The target was a DUF2187 domain-containing protein from Bacillus, and the sequence used may represent a single domain of it.

Target sequence: MDKVVTVKKGEFVHFSYRDDASLKFTGYVVSVLNNTIIVDISEDLQLKGYEEIESRQVVKHGCYEKIDMHTDKK

The site comprised a short helix, the loop following it, and neighbouring strands and loops. The binder was an antibody Fv, with a heavy chain (HC) and a light chain (LC) each numbered sequentially.

Starting design: VH: EVQLVESGGGLVQPGGSLKLSCAASGFTFSYYLMNWVRQAPGKGLEWVAWISNLGGVIDTYYADSVKDRFTISRDDSKNTAYLQMNNLKTEDTAVYYCARPGKKDGEVFAYWGQGTLVTVSS VL: QTVVTQEPSLTVSPGGTVTLTCGSSTGAVTTANIANWVQQKPGQAPRGLIGSTSNRISGTPARFSGSLLGGKAALTLSGVQPEDEAEYYCLLNYLGRIVFGGGTKLTVL

In the starting complex, HC L33, W50, S52 and D59 gathered around target K48 in the helix, while the LC lay along target E51, E52 and I53. Every structure and every effect on binding described here was computed, and none was measured. Each step made one replacement in the incumbent, the best design so far, and was judged against it.

## Step 1: HC position 57

The first replacement was V to L at position 57 in CDR-H2, where valine rested against target H14 and I67. The variant was predicted to bind far worse. No reliable pose emerged, although the longer leucine may have been difficult to accommodate.

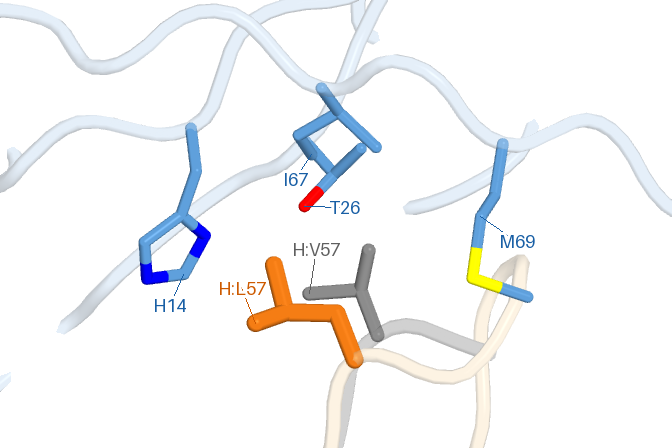
HC V to L at position 57, with the old side chain in gray, the new one in orange, and target H14, T26, I67 and M69 in blue. These views use one predicted model apiece and draw its polar contacts as dashes; the discussion ignores those that don't recur across predictions.

## Step 2: HC position 50

This step changed W to R at position 50 in CDR-H2, removing a ring that lay against target K48. The calculation strongly disfavored it and could not place the binder with confidence. Arginine would plausibly have exchanged an aromatic surface suited to lysine for a repelling positive charge.

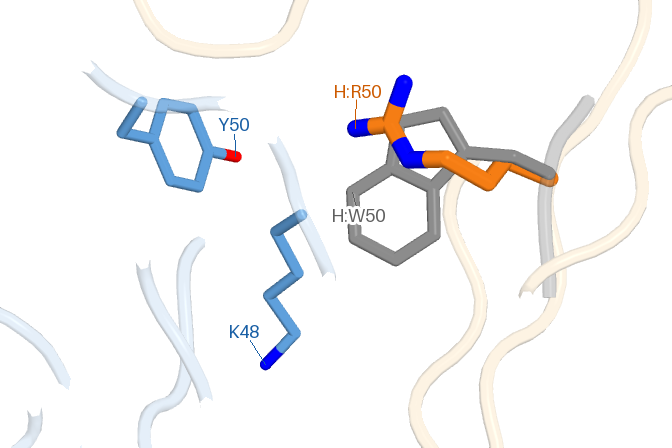
HC W to R at position 50, superimposed on the earlier design's pose, with target K48 and Y50.

## Step 3: HC position 33

In CDR-H1, L to Y at position 33 altered another residue touching target K48. Predicted affinity fell sharply. The binding geometry became uncertain, perhaps because the larger ring crowded the target helix.

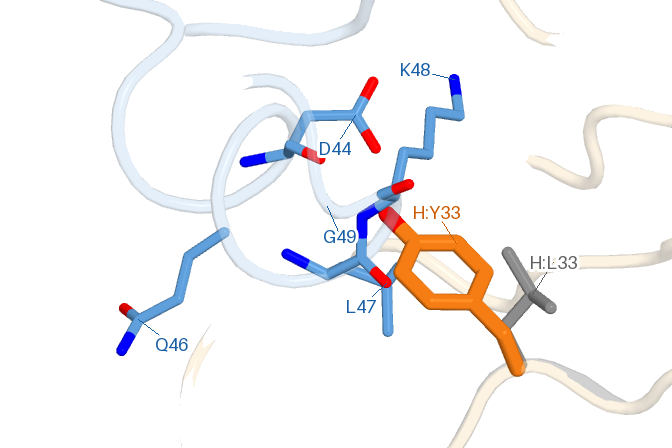
HC L to Y at position 33, superimposed on the earlier design's pose, with target D44 and Q46 through G49.

## Step 4: HC position 105

The replacement D to V at position 105 in CDR-H3 removed an aspartate that touched target Q46 and hydrogen-bonded to it. The predicted effect was positive, and the variant became the incumbent. Valine gave up the hydrogen bond but stayed against Q46 and also reached target G49. The added packing probably helped, as may the removal of a negative charge near target E51.

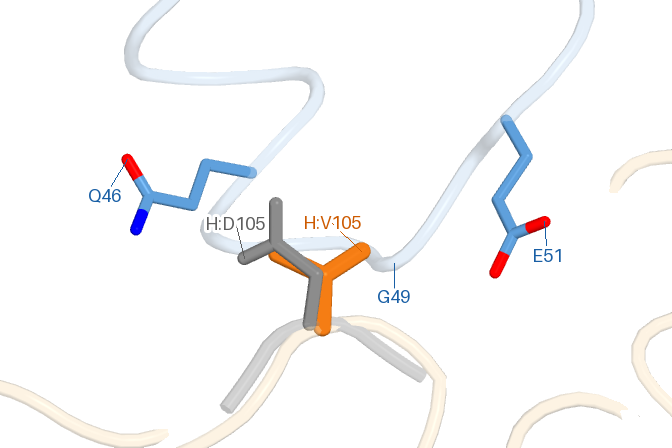
HC D to V at position 105, with target Q46, G49 and E51.

## Step 5: LC position 34

In CDR-L1, I to N at position 34 put a polar amide in place of a side chain that leaned on target E51. Predicted binding was essentially unchanged, and isoleucine was kept. Asparagine only grazed target G49 and E51, suggesting that the original contact contributed little.

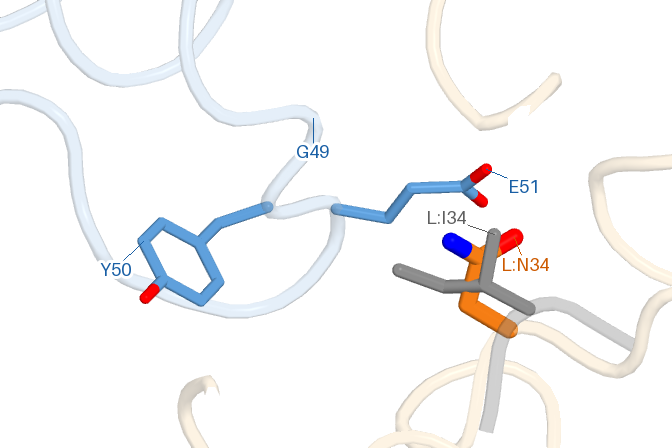
LC I to N at position 34, with target G49, Y50 and E51.

## Step 6: HC position 57

Next came V to N at position 57, where the incumbent's valine contacted target H14. This variant was expected to be a much weaker binder and had no dependable pose. Asparagine is close to valine in size, so polarity or shape was a likelier cause than bulk.

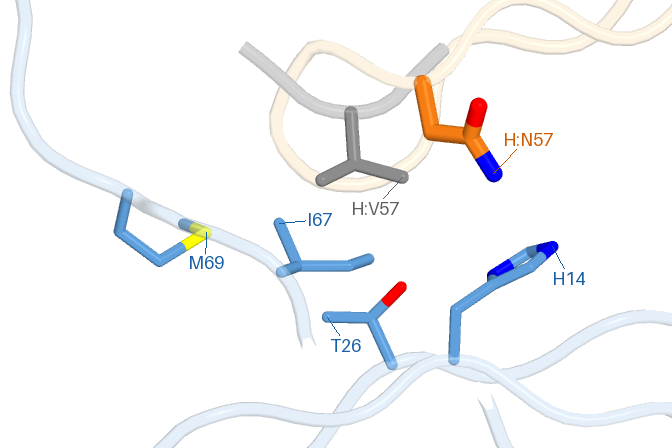
HC V to N at position 57, with target H14, T26, I67 and M69.

## Step 7: HC position 57

With V to D at position 57, the same valine beside target H14 gave way to an acid. The predicted effect was strongly negative, and the binder's placement was again unresolved. A carboxylate may have been costly to strip of water at this spot.

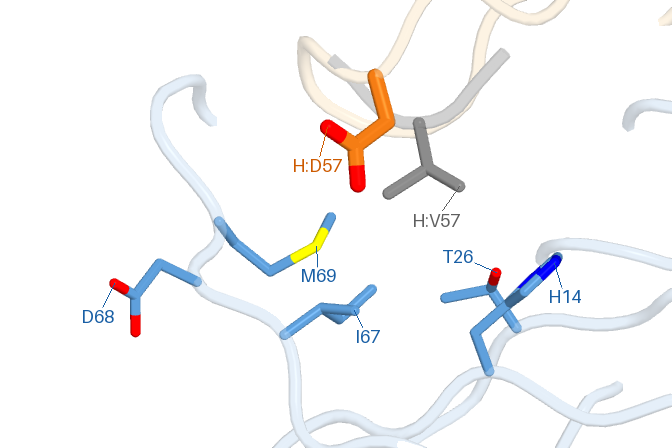
HC V to D at position 57, with target H14, T26, I67, D68 and M69.

## Step 8: HC position 32

The replacement Y to L at position 32 concerned a CDR-H1 tyrosine with no persistent target contact. Predicted affinity fell steeply. Leucine made no lasting contact either, but HC Y61 lost a hydrogen bond to target D20, and target G49 met LC I34 instead of HC V105. The tyrosine may have supported the binding loops, although the contacts alone did not explain so large a loss.

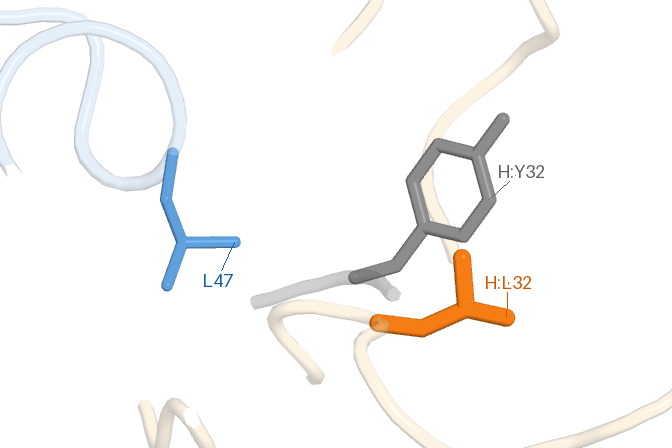
HC Y to L at position 32, with target L47.

## Step 9: LC position 95

In CDR-L3, L to I at position 95 shifted the branch point of a side chain touching target I53. The calculation showed no clear preference, so leucine stayed. Isoleucine reached target Y17 as well as I53, and HC V57 regained target I67. These extra contacts apparently brought no net benefit.

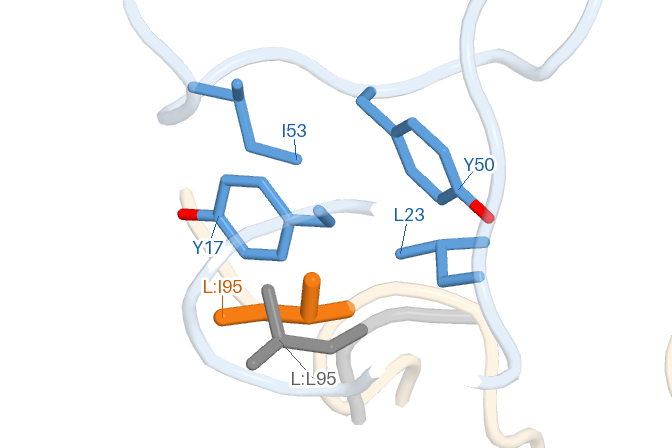
LC L to I at position 95, with target Y17, L23, Y50 and I53.

## Step 10: HC position 55

This step introduced G to H at position 55 in CDR-H2, where glycine only brushed target M69 and H70. The variant was predicted to bind better and was carried forward. Histidine settled against target F12, E43 and M69 and hydrogen-bonded to E43. Elsewhere, HC V57 picked up target I67, and LC I34 left target E51. The ring probably filled unused space, offering a flat face to the nonpolar residues and a polar edge to the acid.

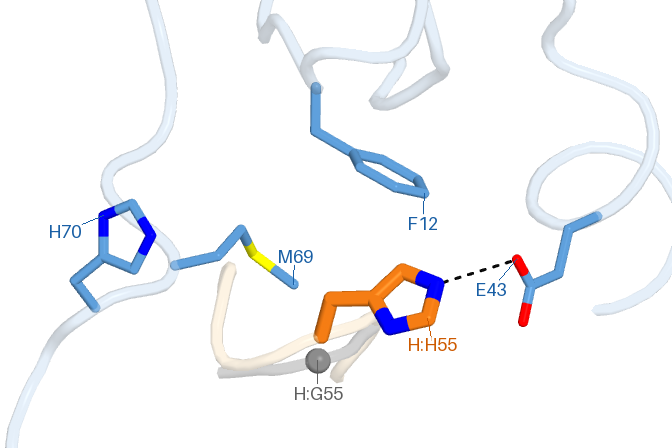
HC G to H at position 55, with target F12, E43, M69 and H70.

## Step 11: HC position 59

The replacement D to E at position 59 lengthened an acid in CDR-H2. The aspartate formed a salt bridge with target K48 and a hydrogen bond with target H14, despite sitting near the like charge of target D44. Glutamate was heavily disfavored by the calculation. It kept the salt bridge, remained near D44 and touched target H14 and K24, but the hydrogen bond disappeared. HC W50 also lost target L23, and HC Y61 lost target D20 and S22. Charge alone thus seemed insufficient without the reach of the shorter side chain.

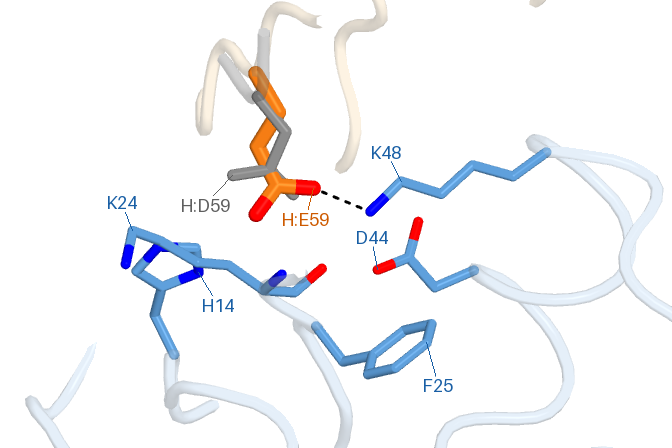
HC D to E at position 59, with target H14, K24, F25, D44 and K48.

## Step 12: HC position 57

Here V to P at position 57 replaced the valine lying against target H14 and I67. The variant was predicted to bind much worse, with no trustworthy pose. Proline may have distorted the loop. Together with leucine, asparagine and aspartate, it suggested a need for valine's compact, nonpolar, beta-branched shape.

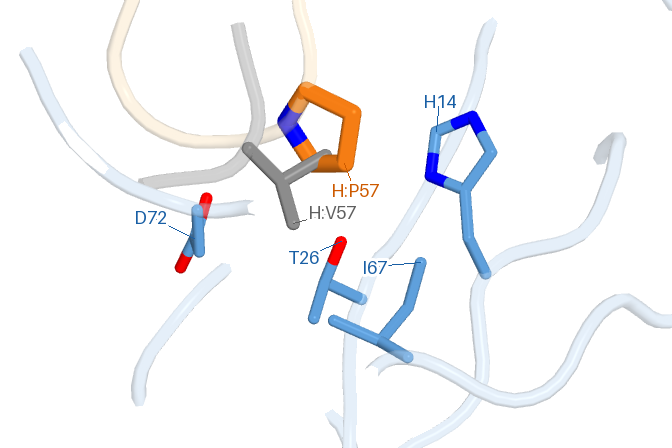
HC V to P at position 57, with target H14, T26, I67 and D72.

## Step 13: HC position 54

In CDR-H2, L to H at position 54 changed a residue nestled among target T26, E43, D44 and L47. The predicted effect was large and negative. Histidine kept these neighbours and added a hydrogen bond to D44, while LC I34 regained target E51. However, HC H55 lost its packing against target E43, and LC G96 lost its backbone hydrogen bond to target Y50. The new bond probably could not compensate for a poorer fit.

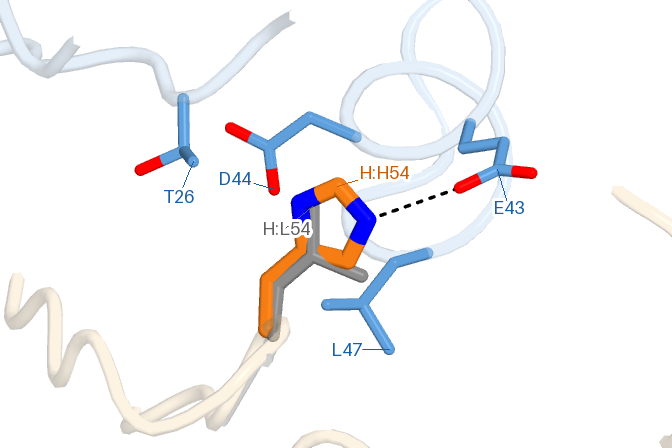
HC L to H at position 54, with target T26, E43, D44 and L47.

## Step 14: HC position 59

The replacement D to Y at position 59 removed the acid linking target H14 and K48. Predicted affinity fell markedly, and no convincing complex was obtained. Tyrosine cannot form the salt bridge and, like glutamate, was probably too long for this position.

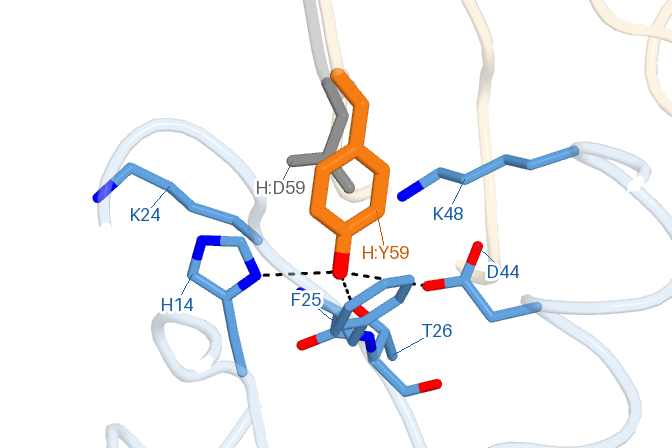
HC D to Y at position 59, with target H14, K24, F25, T26, D44 and K48.

## Step 15: LC position 34

This step made the change I to M at position 34, whose isoleucine by then rested on target Y50. The predicted effect was neutral, and the incumbent stood. Methionine spread across target G49, Y50 and E51. Since neither this broader contact nor asparagine's slighter one mattered, the position appeared tolerant.

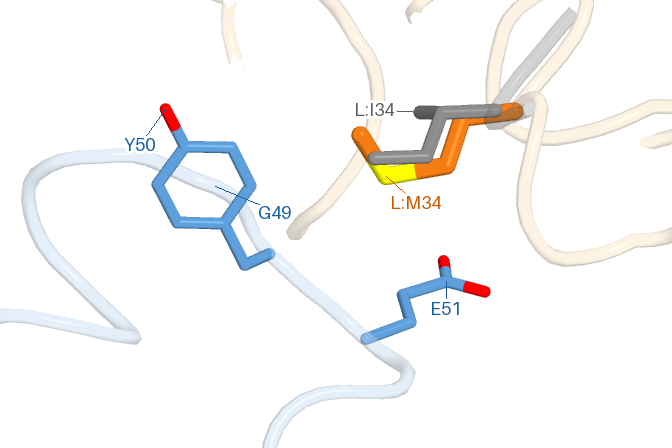
LC I to M at position 34, with target G49, Y50 and E51.

## Step 16: LC position 52

In CDR-L2, S to G at position 52 removed a side chain that hydrogen-bonded to target E51. The variant was expected to bind about as well, and serine was retained. Glycine had no stable target contact, so the bond was probably worth little, perhaps because water could replace it.

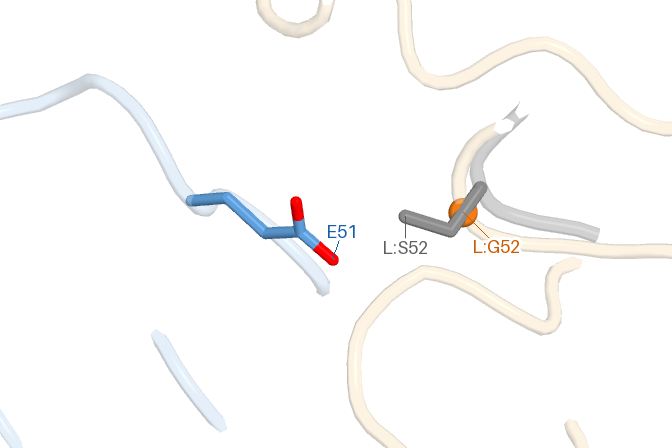
LC S to G at position 52, with target E51.

## Step 17: LC position 96

The replacement G to V at position 96 added a side chain in CDR-L3, where glycine made a backbone hydrogen bond to target Y50. Predicted affinity rose greatly, making this variant the incumbent. Valine lay against target L23, while LC L95 now made a backbone hydrogen bond to Y50 and touched target D20. HC Y61 exchanged its contacts with target D20 and S22 for a hydrogen bond to the backbone of target K24, and HC W50 left L23. Nonpolar packing on L23 probably contributed, though its effect could not be separated from these rearrangements.

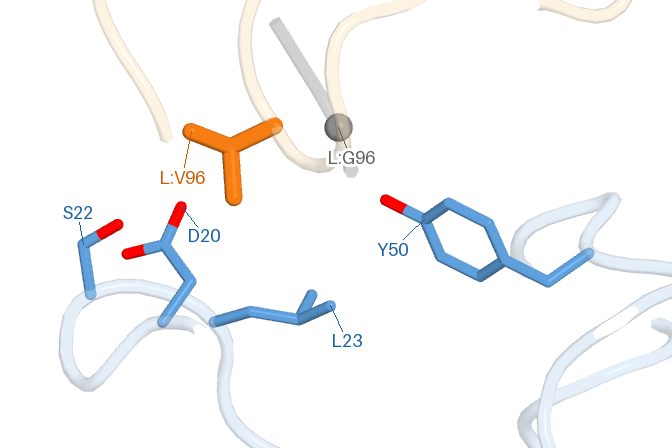
LC G to V at position 96, with target D20, S22, L23 and Y50.

## Step 18: HC position 106

In CDR-H3, G to L at position 106 added a side chain where glycine just skimmed target G49. The variant was expected to be a weaker binder and was not kept. Leucine contacted target G49 and E51, but E51 lost its packing with HC V105 and its hydrogen bond with LC S52. As that bond had seemed dispensable, crowding or the loss of glycine's backbone freedom was the likelier cause.

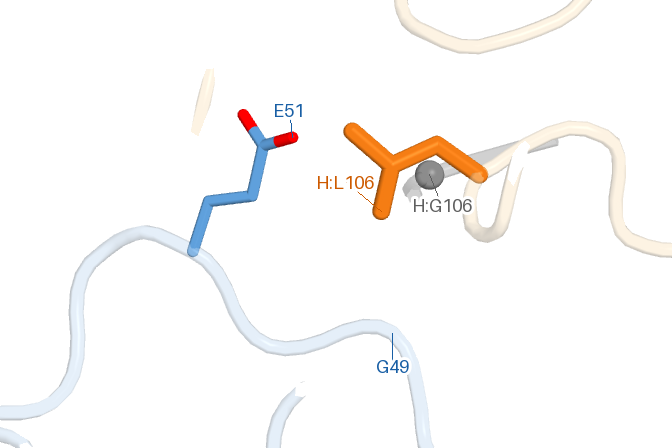
HC G to L at position 106, with target G49 and E51.

## The resulting design and its interface

The best design was that of step 17, which combined HC D to V at position 105, HC G to H at position 55 and LC G to V at position 96. It was predicted to bind far better than the start, and its interface was modelled with confidence.

Final design: VH: EVQLVESGGGLVQPGGSLKLSCAASGFTFSYYLMNWVRQAPGKGLEWVAWISNLHGVIDTYYADSVKDRFTISRDDSKNTAYLQMNNLKTEDTAVYYCARPGKKVGEVFAYWGQGTLVTVSS VL: QTVVTQEPSLTVSPGGTVTLTCGSSTGAVTTANIANWVQQKPGQAPRGLIGSTSNRISGTPARFSGSLLGGKAALTLSGVQPEDEAEYYCLLNYLVRIVFGGGTKLTVL

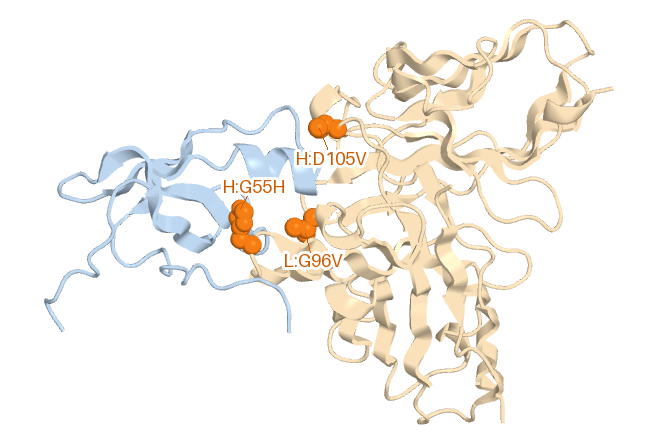
The whole final complex, with the target in pale blue, the binder in pale orange, and side chains that differ from the start as orange spheres.

The predictions favored a binder that surrounded target K48 with a leucine at HC 33, an aromatic tryptophan at HC 50 and a short acid at HC 59 that also bonded to target H14. Nearby, they preferred nonpolar leucine at HC 54 and compact valine at HC 57, along with tyrosine at HC 32 despite its lack of steady contact. Around this core, they rewarded histidine at HC 55 against target F12, E43 and M69, valine at HC 105 against target Q46, G49 and E51, and especially valine at LC 96 against target L23. LC positions 34, 52 and 95 tolerated the replacements tried.

The predictions argued against placing positive charge or extra bulk beside target K48, introducing polar residues at HC 54 or 57, and putting a large side chain at HC 106. Even conservative replacements were disfavored at HC 57 and 59, where exact side-chain shape appeared to matter as much as chemical class.